Mutating a nanobody against a CHC2 zinc finger protein

The site on the CHC2 zinc finger domain-containing protein of Eubacterium callanderi posed a mixed chemical problem. Acidic and basic side chains lay among hydrophobic ones, so a binder had to cover nonpolar surface while satisfying the polar groups beside it.

Target sequence: MTTKEKADLIKASLTMRELLGMYGLARNSRHNRIPCPIHDGKDRNFSFTDFGFKCFVCGAEGGLVHFVELYRGLSFEAALEEINGRFRLWEDYPELESVESSRNQHKKDS

Starting nanobody: EVQLQASGGGLVQAGGSLRLSCAASGSFFGDLILAWYRQSPGKERELVAKSVGGFTYEADSVKGRFTISNDAAKNTVDLQMNSLKPEDTAVYYCNAREGGAYGTSFDGDEVWGQGTQVTVSS

A model of the two together, with the target as the first chain:
């Protein structure tokens, strides 16, 4: 799959809340507002929709993939692969003999 | 600028079908993120289905009954609603957002269509 197709699949498959959940964020955000994880703010100035986010203090904004770029300090391609590592959207198992090890790598501990 | 034209709402008996259509027009055909939302009285607007770059999603509450499809040549997204239930009664809204693969805007390029009423009688 191309980089564009991977990004499109992520946007089609996940909401912003689900994405934030992979980092333990937004679990109790009843109005789609949390303290900003990008500038490590304390007030609920990070707002999100189904498709994206904006912090009204630091100005960080973007879509699902861009959040991971900013939060993790990753390139765009690395952010795509980190999201896929959690959600397995474009599953590509080059070797089935290591499936159990790969599954443990993708399991959520909580 | 992007403009949305929604159609297809109406009154239908439970078990029936309706097809909603949302045509997006403007200068950014092919790169739009298109979605259907619905809002029942006294509830928040909820995502029903979306289409991004030929990939589609339907919410769990409607999966298997509703099917989103798009026609890239016409830049439209349709919502085929089958096996309708009274609980599906709502105003349905189409939504478009420019974003393509790298969507970067929170709210500045988002457009809402006018709502279309779907009423499912028992």
């Amino acid at each position: 799959m191309t980089t564009k197709e991977k990004a499109d699949l992520i946007k089609a498959s996940l909401t912003m809340r689900e994405l934030l959940g992979m980092y333990g964020l937004a679990r109790n955000s009843r109005h789609n507002r949390i303290p900003c994880p990008i500038h490590d703010g304390k007030d609920r100035n990070f707002s999100f929709t189904d498709f994206g986010f904006k912090c009204f203090v630091c100005g960080a904004e973007g879509g699902l993939v861009h959040f991971v770029e900013l939060y993790r300090g990753l390139s765009f391609e690395a952010a795509l692969e980190e999201i896929n590592g959690r959600f397995r959207l474009w599953e590509d198992y080059p070797e089935l003999e290591s499936v159990e090890s790969s599954r443990n790598q993708h399991k959520k501990d909580s | 600028e992007v403009q949305l034209q929604a159609s297809g709402g109406g009154l239908v008996q439970a078990g029936g079908s309706l097809r909603l259509s949302c045509a997006a027009s403007g200068s950014f055909f092919g790169d739009l993120i298109l979605a259907w939302y619905r809002q029942s009285p006294g509830k928040e607007r909820e995502l029903v289905a979306k289409s991004v770059g030929g990939f589609t999603y339907e919410a769990d509450s409607v999966k298997g009954r509703f099917t989103i499809s798009n026609d890239a040549a016409k830049n439209t997204v349709d919502l085929q609603m089958n096996s309708l239930k009274p609980e599906d009664t709502a105003v349905y809204y189409c939504n478009a957002r420019e974003g393509g693969a790298y969507g970067t805007s929170f709210d500045g390029d988002e457009v809402w269509g006018q709502g279309t009423q779907v009423t499912v009688s028992s």

All structures and outcomes here were computed, and none was measured. Numbering is sequential along each chain, with no antibody scheme. Every mutation was made in the binder, on the running best, which was at first the starting nanobody.

The predicted outcome for Lys50 to Asp, in CDR2, was a large loss against the running best. The lysine had hydrogen-bonded to the backbone of target Lys11 and Leu14 and rested against Ala12 and Phe51. The mutant could not be placed reliably, probably because a carboxylate cannot donate hydrogen bonds to backbone carbonyls.

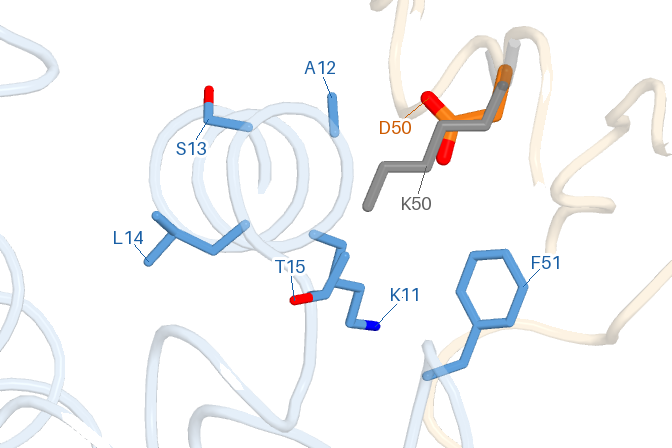
Lys50 to Asp, overlaid on the earlier pose near target Lys11 and Leu14, with the old side chain gray, the new one orange and target residues blue. Dashes in these pictures mark polar contacts in a single prediction; the discussion ignores those that don't recur across predictions.

In the modelled complex, the mutant with Ile33 to Ser, Phe55 to Leu and Gly99 to Asp bound far less favorably. Ile33 in CDR1 had touched target Phe51, Phe55 in CDR2 had covered target Met1, Glu5, Asp8 and Leu9, and the Gly99 backbone in CDR3 had hydrogen-bonded to target Lys11. No dependable pose emerged. Lost hydrophobic surface may have contributed.

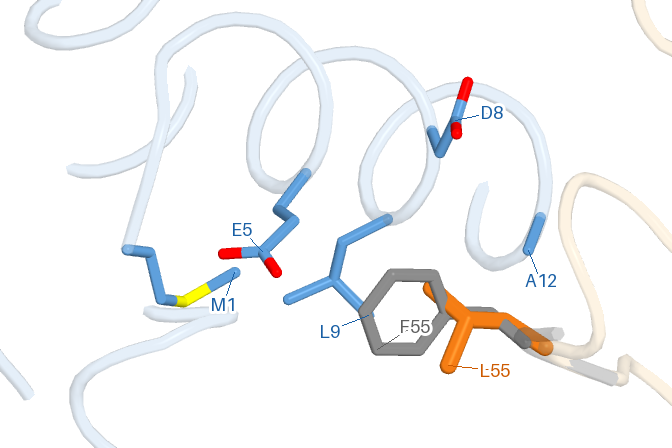
Phe55 to Leu beside target Met1, Glu5, Asp8 and Leu9.

With Gly54 to Arg and Phe106 to Tyr installed, the nanobody was predicted to be a superior binder and became the running best. In CDR3, Tyr106 hydrogen-bonded to target Ser47, which phenylalanine had only pressed against, while Arg54 in CDR2 grazed target Glu5. The pose shifted and binder Phe55 reached target Tyr93. Neither mutation could be credited alone.

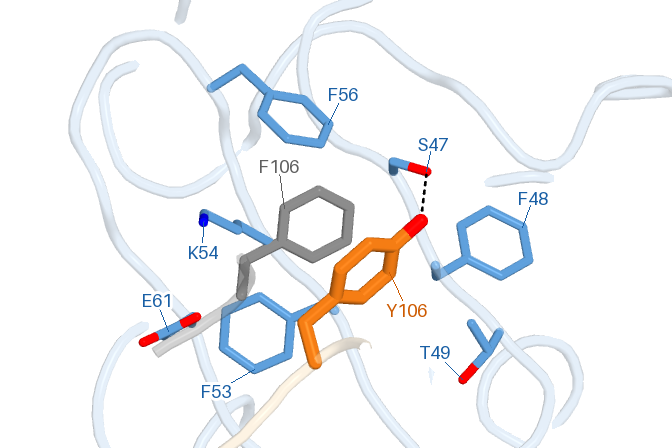
Phe106 to Tyr beside target Ser47, Thr49, Phe53 and Lys54.

When Phe55 to Trp, Tyr102 to Pro and Gly103 to Trp were introduced, computed binding was greatly weakened. In a shifted pose, Trp55 stayed on target Asp8 and Leu9 but lacked the phenylalanine's contacts with Glu5, Tyr93 and Leu96. In CDR3, position 102 moved from target Phe76 to Lys4, and Trp103 found no lasting partner. Adding proline and removing glycine may have distorted that loop.

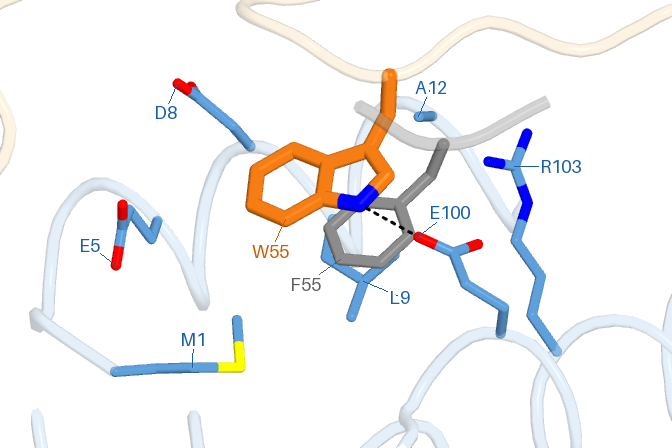
Phe55 to Trp beside target Met1, Asp8, Leu9 and Ala12.

The computed outcome for Phe55 to Arg, Arg97 to Phe and Tyr102 to Leu was a heavy loss, with no trustworthy pose. Arg97 in CDR3 had lain against target Phe51, and Tyr102 against target Phe76. A charge replacing the ring over target Leu9 and Tyr93 was one plausible cause.

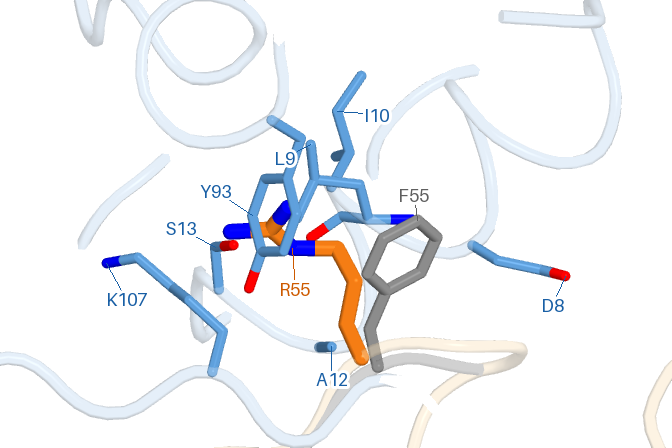
Phe55 to Arg, overlaid on the earlier pose near target Asp8, Leu9 and Tyr93.

In the modelled complex, the Gly99 to Asn mutant bound more favorably and became the running best. The glycine no longer held a steady contact, whereas asparagine hydrogen-bonded to target Asp8 and Lys11. An amide both donates and accepts, which plausibly suited these oppositely charged neighbors. Binder Tyr102 also gained contact with target His66.

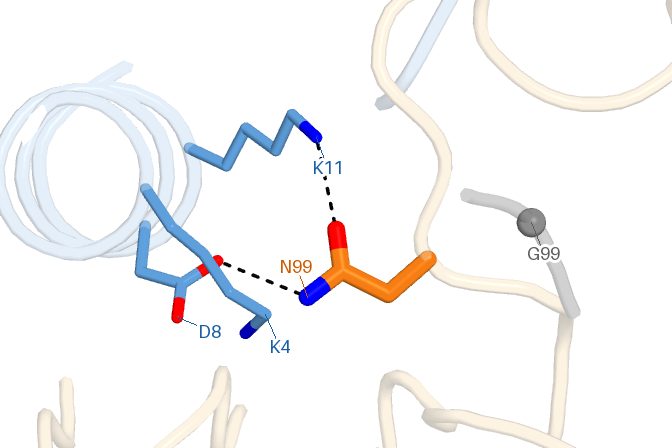
Gly99 to Asn beside target Lys4, Asp8 and Lys11.

With Arg54 to Tyr, Asn99 to Ile and Tyr102 to His installed, the predicted binder was far inferior. Arg54 had by then formed salt bridges with target Glu5 and Glu95, and tyrosine kept neither. Ile99 leaned on target Lys11 without the amide's hydrogen bonds, and binder Gly100 lost its bond to that lysine. These losses apparently outweighed new hydrogen bonds, including those from His102 to target Gly63 and His66.

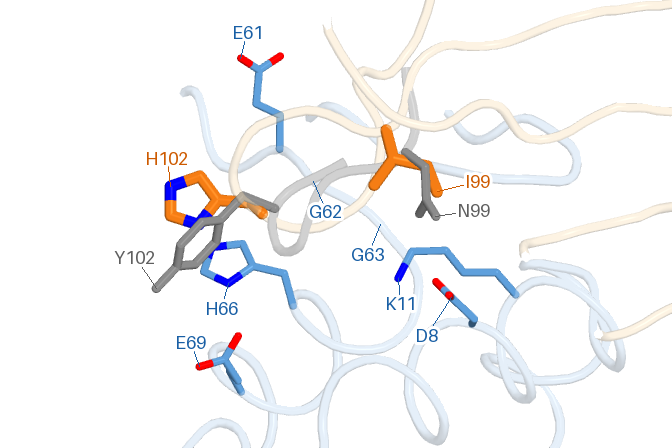
Tyr102 to His and Asn99 to Ile near target Asp8, Lys11, Gly63 and His66.

When Tyr57 to Lys, Tyr102 to Arg and Thr104 to Ser were introduced, predicted binding improved, and all three were carried forward. In CDR2, Tyr57 had only brushed target Ala12, whereas lysine hydrogen-bonded to the backbone of Ser13. Position 102 traded contact with target His66 for a salt bridge to Glu69, and Ser104 grazed target Glu61 and Gly62. The long, basic side chains probably helped by reaching polar partners, though neither was tested alone.

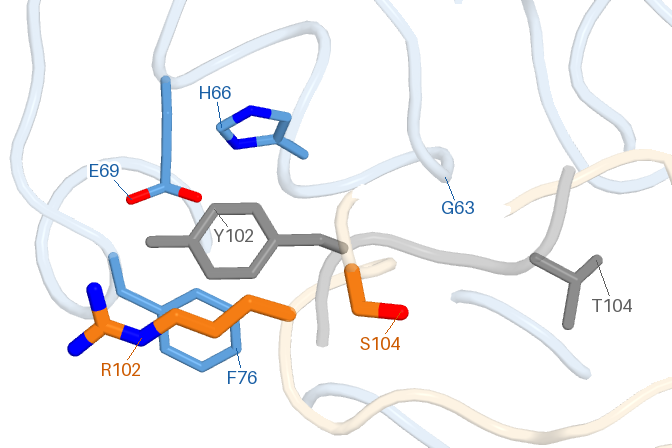
Tyr102 to Arg and Thr104 to Ser near target Gly63, His66 and Glu69.

The predicted outcome for Ile33 to Asp and Val52 to Tyr was a large loss. Asp33 gave up the contact with target Phe51, while Tyr52 in CDR2 covered target Asp8, Lys11 and Ala12 as valine had. The pose shifted and made some new contacts, but binder Lys50 lost its bonds to the target backbone at Lys11 and Ala12, and framework Tyr37 lost its bond to target Asp50. Either the charge or the added bulk could have displaced the binder.

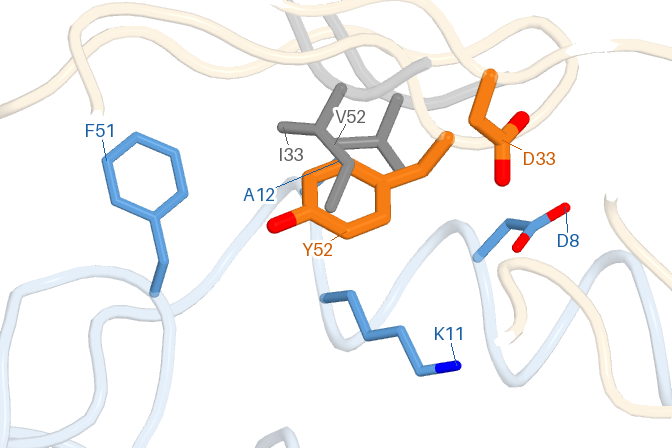
Val52 to Tyr and Ile33 to Asp near target Asp8, Lys11, Ala12 and Phe51.

In the modelled complex, the mutant with Arg97 to Gln, Arg102 to His and Asp107 to Leu bound about as favorably as the running best, and was not kept. Gln97 still lay against target Phe51. His102 lost the salt bridge to target Glu69, perhaps offset by a new CDR3 contact between Leu107 and target Thr49.

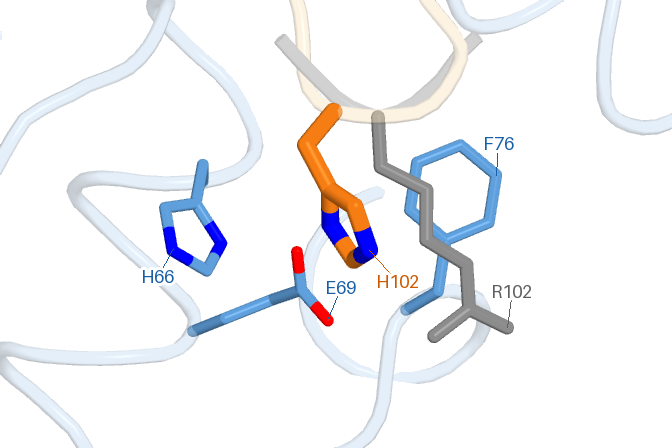
Arg102 to His beside target His66, Glu69 and Phe76.

With Ala101 to Leu and Glu110 to Gln installed in CDR3, the predicted binder was roughly equivalent, and the running best stood. Leucine settled against target Phe76, which alanine had scarcely reached, but the added contact brought no evident benefit. Position 110 made no persistent contact in either form.

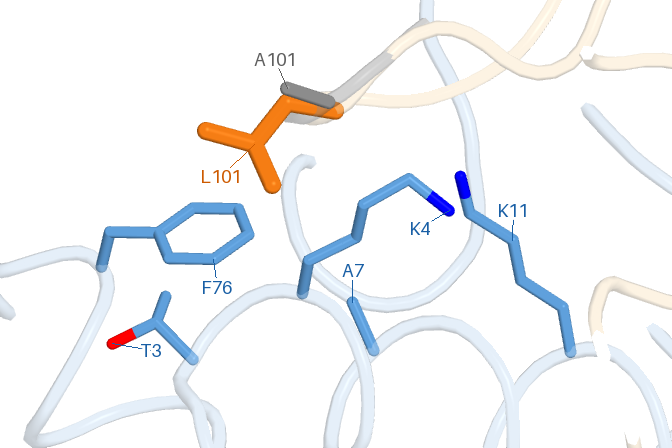
Ala101 to Leu beside target Lys4, Lys11 and Phe76.

When Phe55 to Arg, Arg97 to Asp and Ala101 to Val were introduced, computed binding was severely weakened, and the mutant had no reliable placement. Removing the ring from target Leu9 and Tyr93 was again a suspect, although a carboxylate beside target Phe51 could also have hurt.

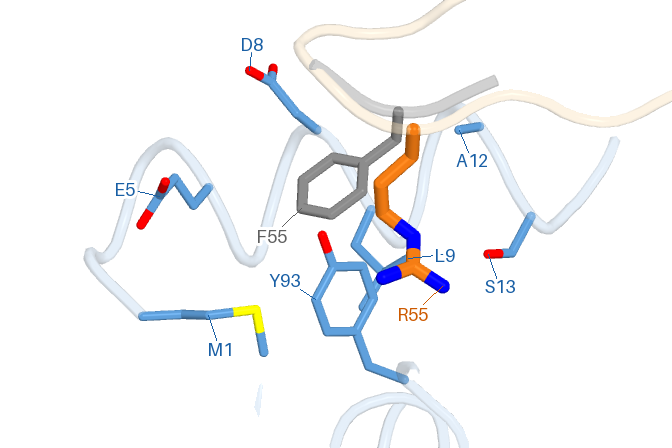
Phe55 to Arg, overlaid on the earlier pose near target Glu5, Asp8, Leu9 and Tyr93.

The computed outcome for Asp107 to Met was a wash, so aspartate stayed. It had held no steady contact, and methionine only skimmed target Ser47, Thr49, Gly52 and Phe53, presumably burying too little surface to matter.

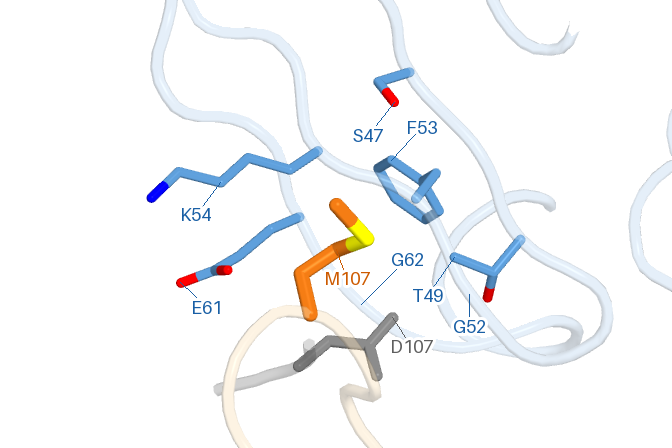
Asp107 to Met beside target Ser47, Thr49, Gly52 and Phe53.

The mutant with Phe55 to Lys and Gly103 to Gln was modelled as binding far less favorably, with no dependable pose. Lysine removed the aromatic cover on the target helix. Gly103 had formed a backbone hydrogen bond with target Gly63, and a side chain there may have disturbed that close approach.

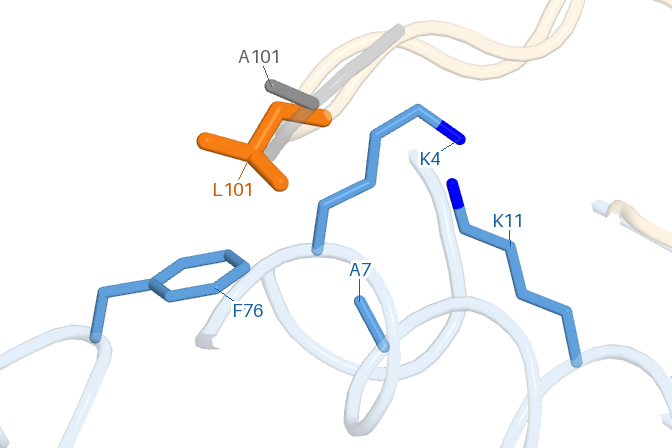
Ala101 to Leu beside target Lys4, Ala7, Lys11 and Phe76.

With Arg97 to Val and Ala101 to Leu installed, in a mutant tested just before the one with Phe55 to Lys, the predicted binder was about equivalent and was not kept. Val97 only grazed target Phe51, while Leu101 again rested on target Phe76. Close contact from position 97 therefore seemed dispensable in this setting.

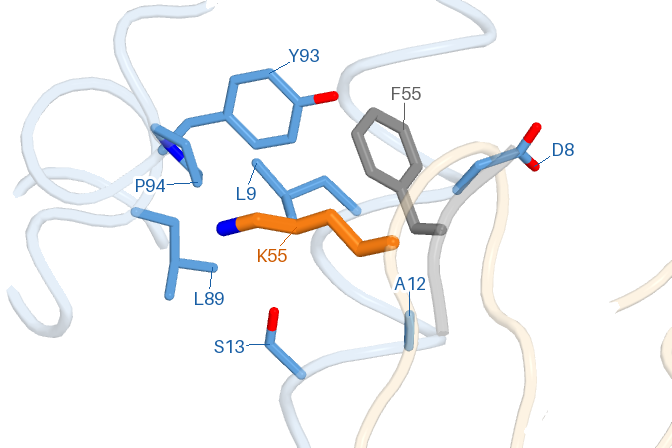
Phe55 to Lys, overlaid on the earlier pose near target Asp8, Leu9 and Tyr93.

When Ser105 to Gly and Asp107 to Asn were introduced, predicted binding was essentially unchanged, and neither was kept. Unlike serine, Gly105 lightly touched the target around Thr49, Gly52 and Gly62. Position 107 remained without a lasting partner.

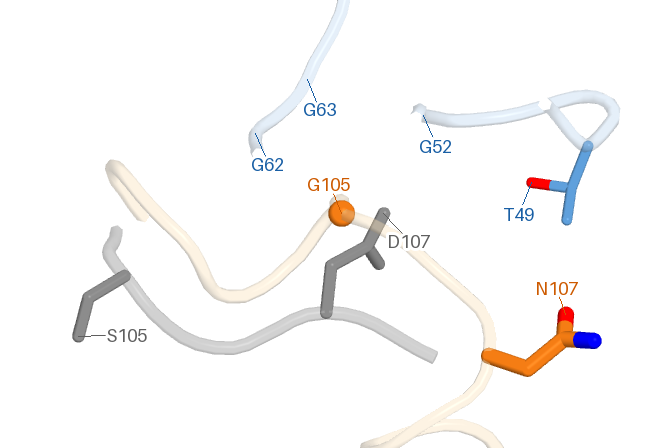
Ser105 to Gly and Asp107 to Asn near target Thr49, Gly52, Gly62 and Gly63, with the old binder overlaid on the new pose.

The predicted outcome for Lys50 to Gln was a loss. Lysine had hydrogen-bonded to the backbone of target Lys11, Ala12 and Leu14, but glutamine held only Ala12. Binder Ile33 and Tyr37 also lost their contacts with target Phe51 and Asp50. A shorter, neutral amide seemed a poor substitute for an ammonium group among these carbonyls.

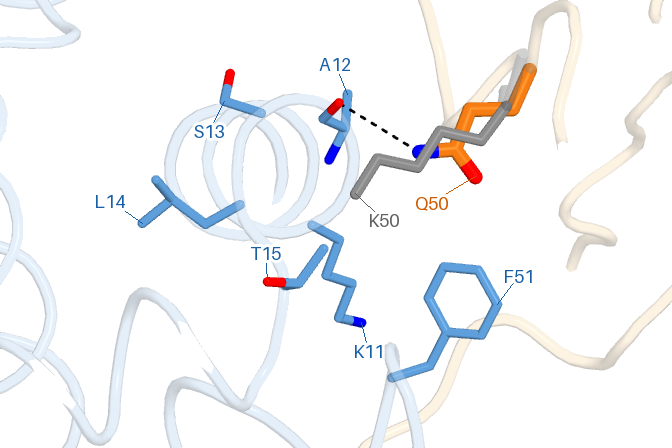
Lys50 to Gln beside target Lys11, Ala12, Leu14 and Phe51.

In the modelled complex, the mutant with Ser104 to Thr and Asp107 to Ser bound about as favorably as the running best, which stood. Thr104 gained a hydrogen bond to the backbone of target Phe51, and Ser107 stayed disengaged. The contacts did not explain why the new bond brought no gain.

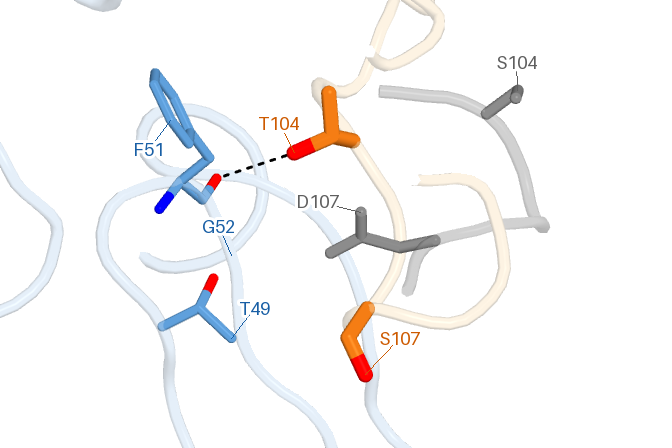
Ser104 to Thr and Asp107 to Ser near target Thr49, Phe51 and Gly52, with the old binder overlaid on the new pose.

The overall best carried Gly54 to Arg, Tyr57 to Lys, Gly99 to Asn, Tyr102 to Arg, Thr104 to Ser and Phe106 to Tyr. It was predicted to bind far better than the start, through a confidently modelled interface.

Final nanobody: EVQLQASGGGLVQAGGSLRLSCAASGSFFGDLILAWYRQSPGKERELVAKSVGRFTKEADSVKGRFTISNDAAKNTVDLQMNSLKPEDTAVYYCNARENGARGSSYDGDEVWGQGTQVTVSS

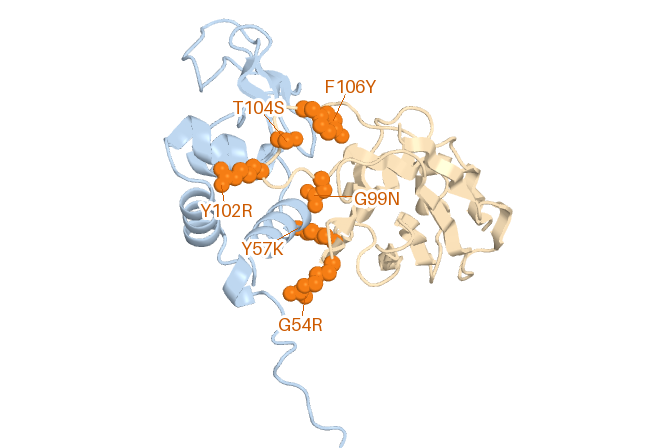
The final complex, with the target pale blue, the binder pale orange and the side chains that differ from the start as orange spheres.

The predictions favored a binder anchored by Lys50 against the target backbone from Lys11 to Leu14, with Asn99 bridging target Asp8 and Lys11. Single mutations supported both choices. Combined mutants suggested keeping Phe55 over target Leu9 and Tyr93, a compact Val52 and a hydrophobic Ile33 on target Phe51. They also favored basic side chains at binder positions 54, 57 and 102, facing target Glu5, Ser13 and Glu69, and Tyr106 beside target Ser47. Binder positions 97, 101, 102, 104, 105, 107 and 110 tolerated some substitutions. The predictions argued against an acid or amide at position 50 and against replacing Phe55, since every mutant lacking it fared far worse, though always alongside other mutations.